User: Here is the target, a protein kinase C sequence from Chromadorea: MSQLFNGHLKIRLIEAVDIRPTEWSKRFNNNNGAENILLDSYVNIDCDDEYHIGQSSTKPKTNHPIWNEEFQYEVHEGKIMGFSVFHDCALPPDDFVANCRLYFSDLNISTPQDVWIDLEPHGRLHVVIEIKGDLVLEG

And here is the starting nanobody: EVQLVESGGGLVQTGDSLRLSCAASGSISSFLLAAWFRQAPGKQRELVARVARDGSTDYADFAKVRFTISRDTAKQTVYLQMSSLRPEDTAVYYCAVALSFGDYWGQGTQVTVSS

Here is the predicted structure of the unmutated complex.
């Protein structure tokens, strides 16, 4: 039984740690240690893989980007927040680095939640999430 | 939940062409990036080609001339057209997509190129 959220979403995107290039990047295939390659990273934030919530600025040449950027969004029947980290390439497409998700149904309503989320395949993302609204059963 | 199924692999001869297909179920129309990877026996899995939502593409050096990645959003399908195949292209080819909330991989399709 899945629940859908209707209401206001606030996200403070704080930082990521331990991110590194993956096999999605041609730089990884050069046999150098992926941990030694610094990223120019940004985060895309989407609802249900369809509705764009926001995109952070790029933090160059660091595997510990600190954004401290805020996003607001009015959610209509939302299930999943997606956070995807990319390396900002000089020529598109950008390199996929990592992603994670949060289900609206796993969050407390009206209480800001400071959380660290494991990124796949590597790293962790630090955010503060606040939702104000209602969870309803998918009908 | 997104499920990816590759098809189009098989046994071919040097110089032949093959078209690999990756069919998706679910909401693939929103993918941020799709890619083909390959893994030859005893080797590390490697990127072959990738296509972003905006249609931009990029290729590994070995694939740049001979292979073409494309997508058909109406059919939720990603393709890899392979031409002038060589024995060193023998591998299991994997389709993968990155969505905002996860990445998904197919089971792989075998391509074998005989001399």

Where does it sit?

Reply: It covers target strands bearing Asp46, Phe86, Phe96 and Arg101, and loops bearing Trp24, Lys26, Asp49 and Pro93. All structures and binding outcomes here come from calculation, not measurement. Numbering is sequential along each chain, without an antibody scheme.

User: What does S30G do in CDR1? The binder's Ser30 hydrogen-bonds to the backbone of target Asp49.

Reply: Predicted binding is essentially unchanged. Glycine only grazes Asp49, so that bond seems dispensable. The starting sequence remains the working design.

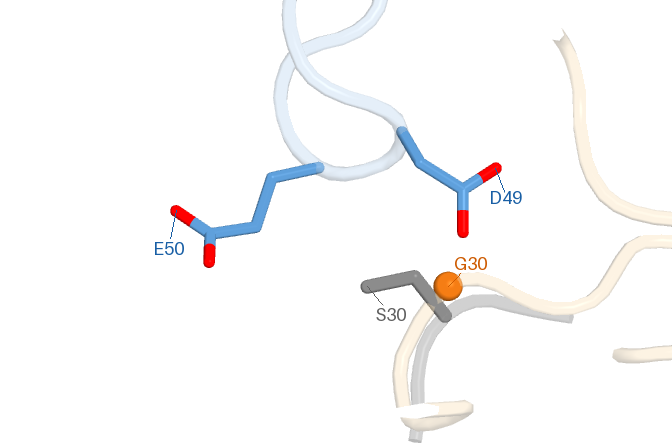
S30G near target Asp49 and Glu50, with the old side chain gray, the new orange and target residues blue. In every panel, a dashed line is a polar contact in that particular model; the text counts only contacts that most of the models share.

User: And D58R in CDR2? Asp58 forms a salt bridge with target Lys26 and touches Pro93.

Reply: The calculation strongly disfavors it and finds no reliable pose. Arginine probably turns attraction to Lys26 into repulsion.

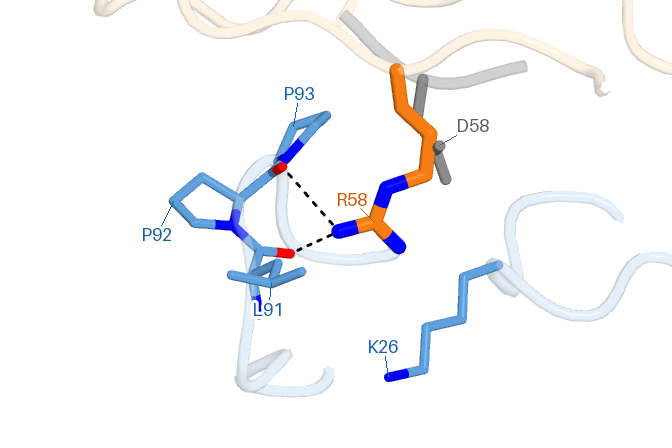
D58R with target Lys26, Pro92 and Pro93.

User: In CDR1, Leu32 rests against target Phe86. What about L32N?

Reply: It comes out far behind in the prediction, with its placement uncertain. Short, polar asparagine likely covers the aromatic ring poorly.

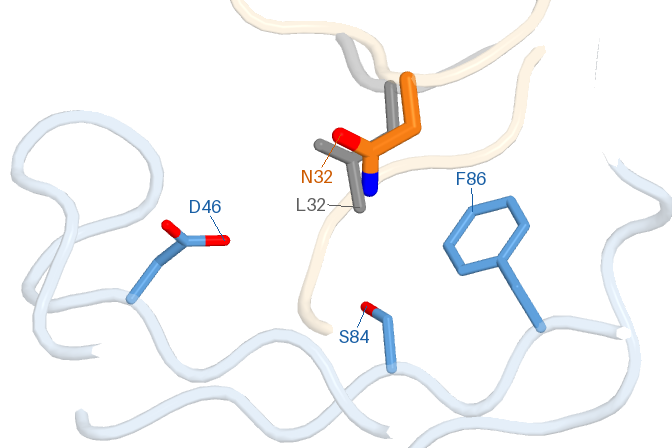
L32N with target Asp46, Ser84 and Phe86.

User: Its neighbor Leu33 touches target Trp24, Pro93 and Phe96. How does L33K fare?

Reply: Predicted binding is greatly reduced, and no trustworthy arrangement emerges. Burying a charge among those rings is probably costly.

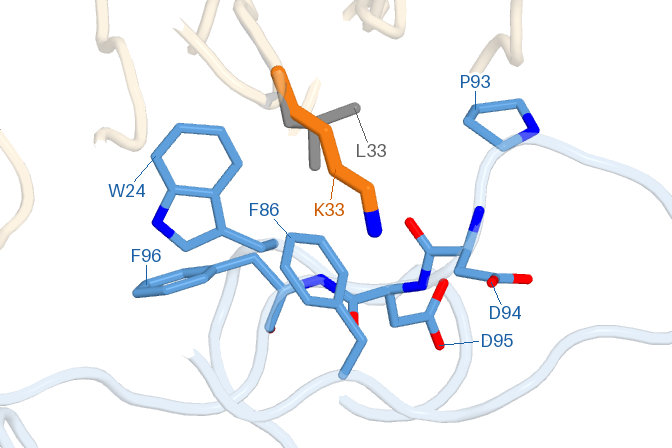
L33K overlaid on the earlier pose, with target Trp24, Pro93 and Phe96.

User: What about L32K, replacing the leucine against target Phe86?

Reply: This variant is expected to be a stronger binder and becomes the working design. Lys32 keeps the Phe86 contact and adds a salt bridge to target Asp46, while the binder's Tyr104 gains a hydrogen bond to target Arg101. Unlike asparagine, lysine seems long enough to lay carbons against the ring while reaching the acid.

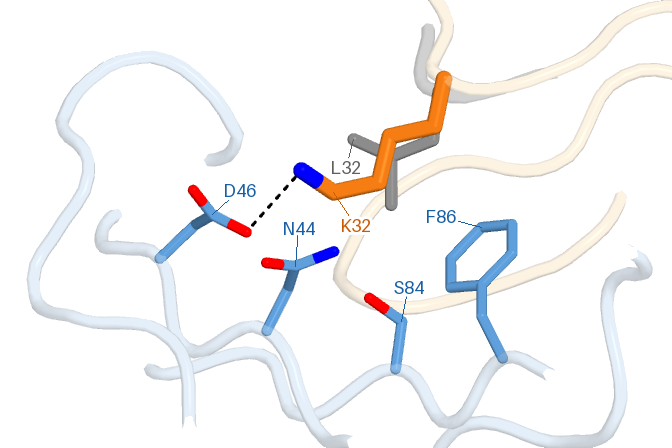
L32K with target Asp46, Ser84 and Phe86.

User: With Lys32 in place, Leu33 touches target Trp24 and Pro93. What does L33Y do?

Reply: The predicted effect is strongly negative, leaving no dependable pose. Tyrosine may be too bulky. Taken with lysine, it suggests this spot suits a modest, nonpolar side chain.

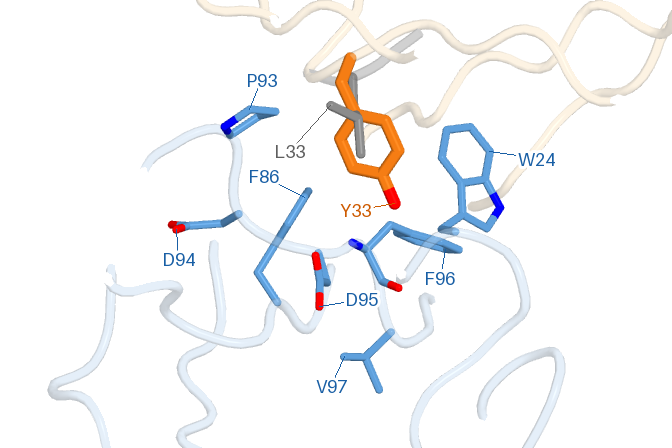
L33Y overlaid on the earlier pose, with target Trp24, Pro93 and Phe96.

User: In CDR3, Ala96 lies against target Trp24. And A96T?

Reply: It falls far behind in the prediction, and its position on the target is unresolved. There may be no room for a branched side chain beside the tryptophan.

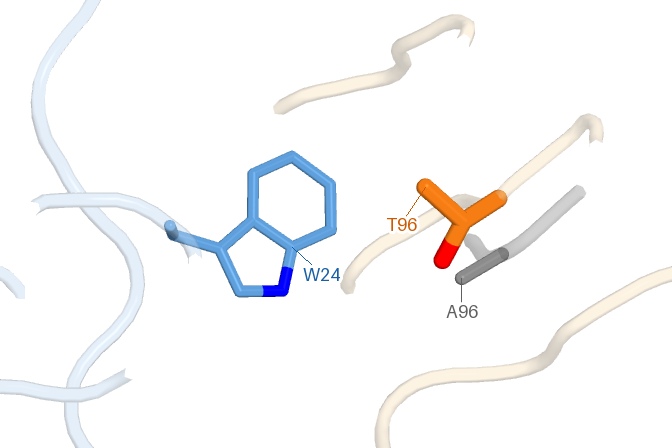
A96T with target Trp24.

User: The binder's Phe101 touches target Asp49, Ile80 and Arg101, and its backbone hydrogen-bonds to that arginine. What about F101E?

Reply: A much weaker binder is expected, with no convincing pose. Glutamate could in principle pair with Arg101, but it probably sacrifices the cover over Ile80 and repels Asp49.

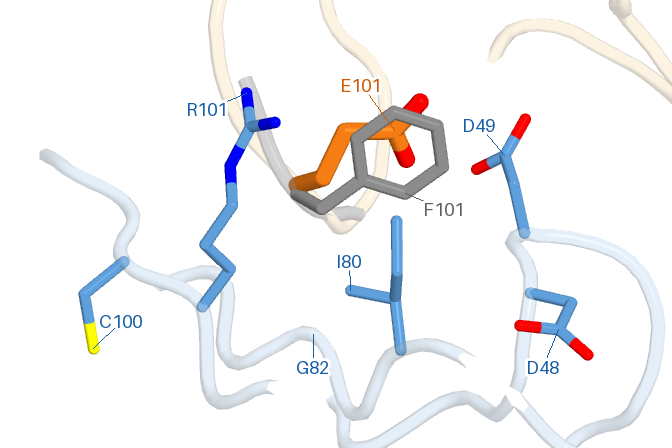
F101E overlaid on the earlier pose, with target Asp49, Ile80 and Arg101.

User: Ala34 in CDR1 only brushes target Trp24. How does A34V do?

Reply: It is heavily disfavored by the calculation. Valine still hardly meets Trp24, and the binder's Ser100 gains a hydrogen bond to target Asp46. These contacts don't explain the drop; crowding within the nanobody is one possibility.

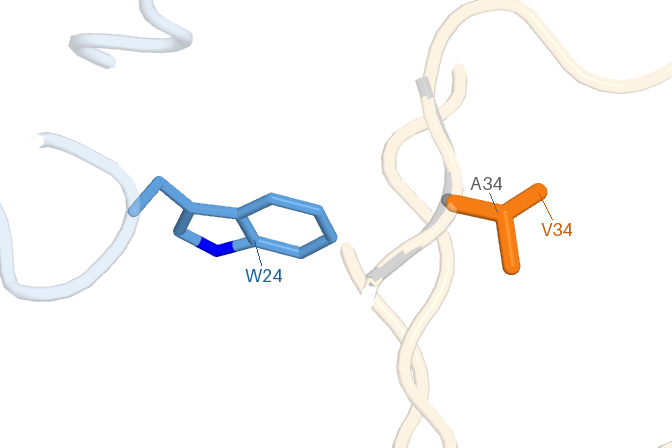
A34V with target Trp24.

User: What happens with D58A, at the aspartate that pairs with target Lys26 and touches Pro93?

Reply: Predicted binding is sharply reduced. Alanine keeps Pro93 but loses Lys26. The binder's Arg50 gains a hydrogen bond to Pro93's backbone, but its Ser100, Asp103 and Tyr104 lose contacts with target Phe83, Phe96 and Arg101, respectively. The salt bridge may help seat the whole nanobody.

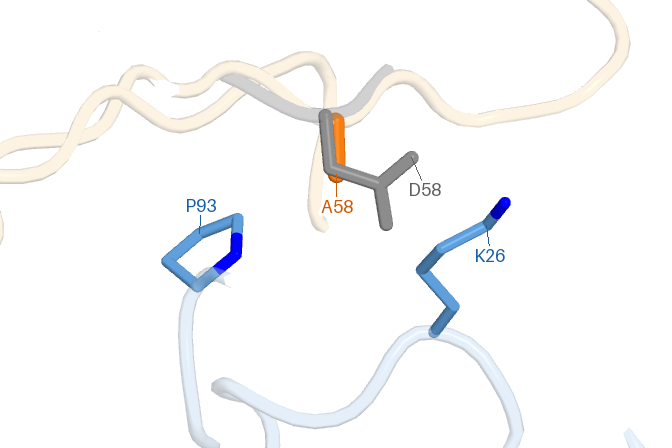
D58A with target Lys26 and Pro93.

User: The backbone of Gly102 in CDR3 hydrogen-bonds to target Asn99. And G102F?

Reply: The prediction puts it about level, so glycine stays. The backbone bond survives and the ring meets target Arg101. The binder's Tyr104 loses its bond to that arginine, while Ser100 gains one to target Asp46, so the changes may cancel.

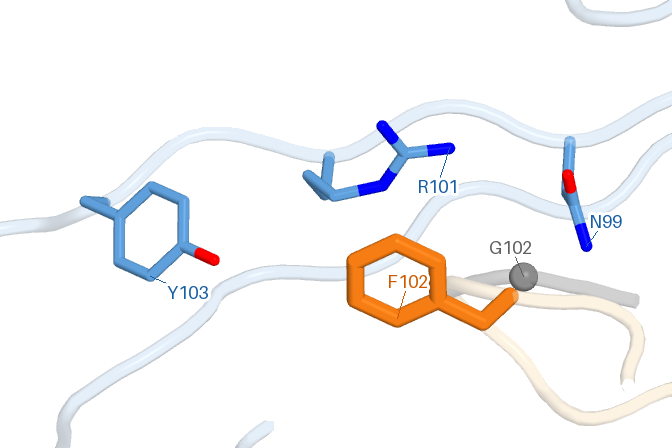
G102F with target Asn99 and Arg101.

User: The binder's Ser100 touches target Asp46, hydrogen-bonds to Asp49 and pairs backbone to backbone with Phe83. What does S100P do?

Reply: The calculation strongly disfavors it and cannot place it reliably. Proline lacks both the hydroxyl and the backbone NH, so it likely disrupts this network.

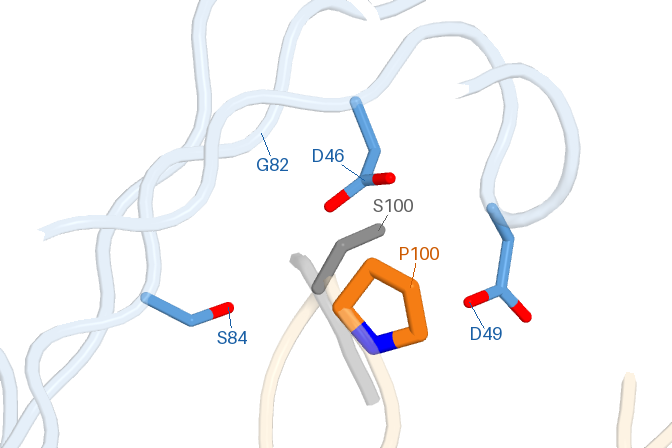
S100P with target Asp46, Asp49 and Ser84.

User: And S100Y, at that same serine?

Reply: It comes out far behind in the prediction, without a settled pose. Tyrosine retains a hydroxyl and NH, but its ring probably cannot fit so close to the target's strand.

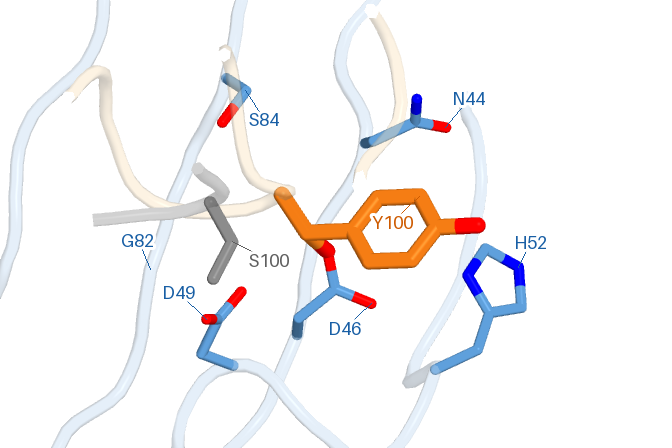
S100Y with target Asp46, Asp49 and Ser84.

User: Asp103 in CDR3 sits against target Phe96. What about D103E?

Reply: Predicted binding is improved, and the mutation joins the working design. Glu103 keeps Phe96 and also touches and hydrogen-bonds to target Trp24. The extra methylene apparently brings the same charge within reach of the tryptophan.

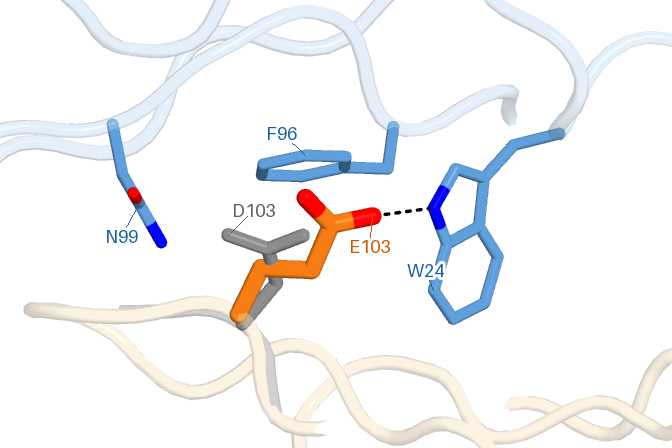
D103E with target Trp24 and Phe96.

User: The binder's Ala98 contacts target Trp24 and Phe96. How does A98I fare?

Reply: It comes out ahead in the prediction and is carried forward. Isoleucine touches the same rings, probably filling the space more fully. The binder's Lys32 now touches target Ser84 and its Ser100 backbone hydrogen-bonds there, although Leu33 loses contact with target Phe96.

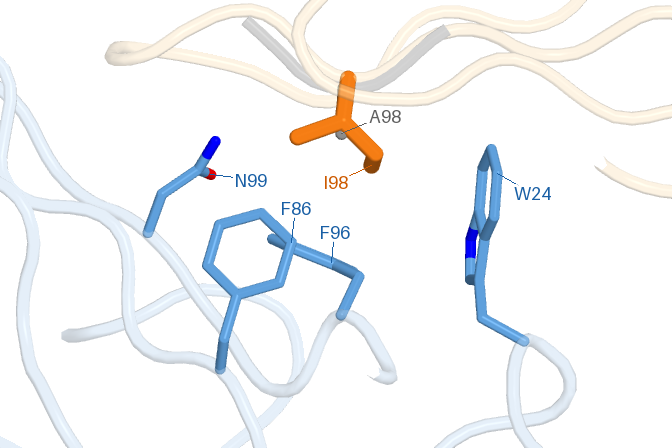
A98I with target Trp24, Phe86 and Phe96.

User: What if that isoleucine against target Trp24 and Phe96 is changed by I98L?

Reply: The predicted effect is negative, so isoleucine stays. Leucine keeps both rings and adds target Phe86. However, the binder's Lys32 loses target Ser84, Gly102 loses its bond to target Asn99, and Glu103 shifts its packing from Phe96 to Trp24. The different branching seems to unsettle the neighbors.

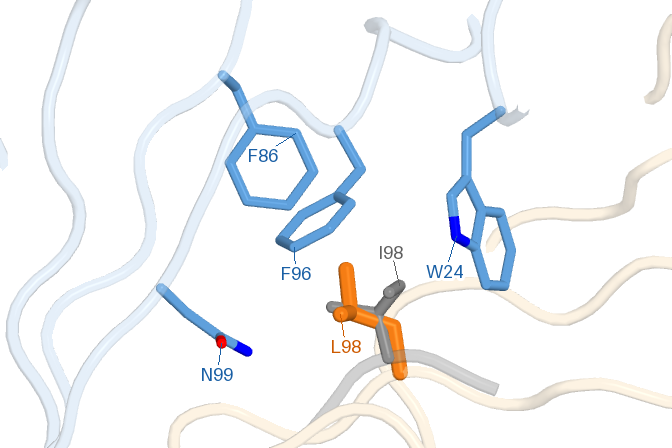
I98L with target Trp24, Phe86 and Phe96.

User: In the working design, Ser29 of CDR1 hydrogen-bonds to target Asp49 and touches Glu50. And S29P?

Reply: Predicted binding hardly moves, and serine is retained. Proline makes no lasting target contact, and the binder's Leu47 loses target Lys26. This edge of CDR1 seems to contribute little.

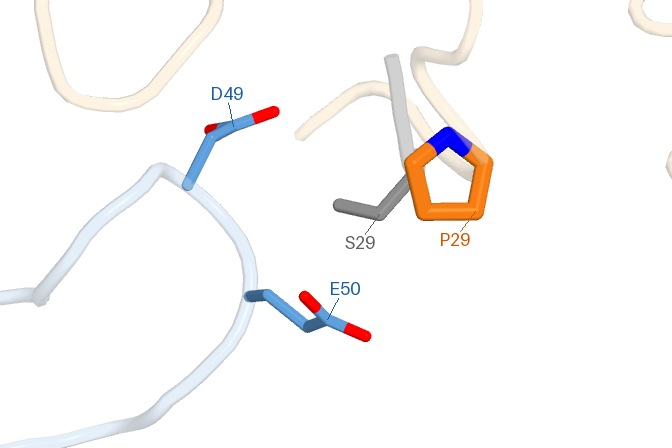
S29P with target Asp49 and Glu50.

User: What about D58P, given Asp58's contacts with target Lys26 and Pro93?

Reply: The variant is expected to be a far weaker binder. Proline lies against target Pro92 and Pro93 but gives up Lys26. Like arginine and alanine, it cannot form the salt bridge, which is the likely common cause.

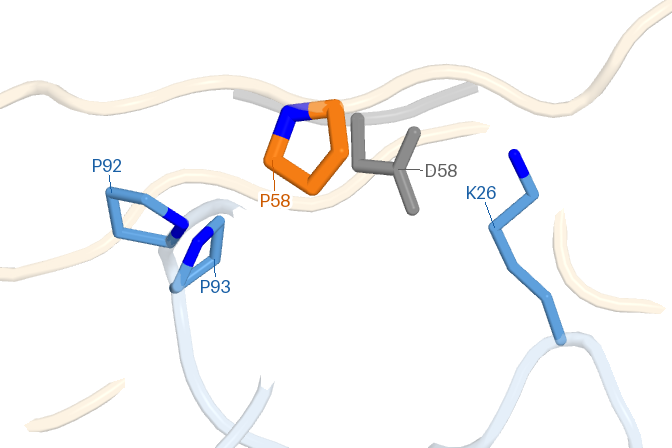
D58P with target Lys26, Pro92 and Pro93.

User: Which design is best overall?

Reply: The one carrying L32K, A98I and D103E. It comes out far ahead of the start in the prediction, with a confidently modelled interface.

Its sequence is: EVQLVESGGGLVQTGDSLRLSCAASGSISSFKLAAWFRQAPGKQRELVARVARDGSTDYADFAKVRFTISRDTAKQTVYLQMSSLRPEDTAVYYCAVILSFGEYWGQGTQVTVSS

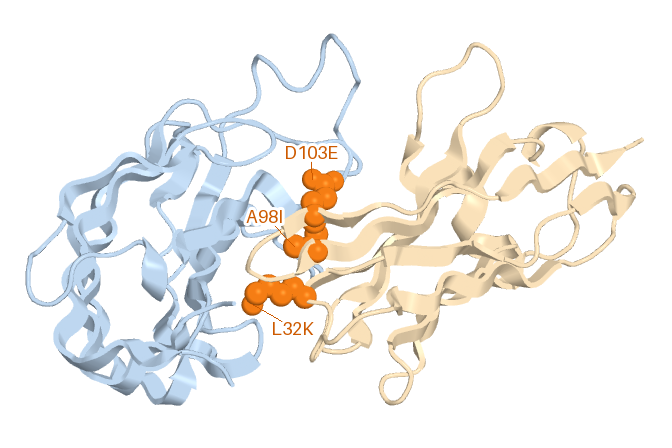
The final complex, with the target pale blue, the binder pale orange and side chains differing from the start as orange spheres.

User: So what does this target want from a binder?

Reply: The predictions favor close nonpolar packing around the target's Trp24, Pro93 and Phe96. On the binder, that means leucine at 33, small alanine at 96 and isoleucine at 98, with glutamate at 103 to reach Trp24.

They also favor matched charges: binder Asp58 against target Lys26, and binder Lys32 spanning target Phe86 and Asp46. Binder Arg45 and Arg50 pair with target Glu23 and Asp95, though neither is varied here. In CDR3, they favor small serine at 100 and phenylalanine at 101, against target Ile80 and Arg101.

Binder positions 29, 30 and 102 tolerate the mutations tried, without predicted gain. The calculations argue against losing the acid at 58, enlarging 34 or 96, and placing asparagine at 32, lysine or tyrosine at 33, proline or tyrosine at 100, or glutamate at 101.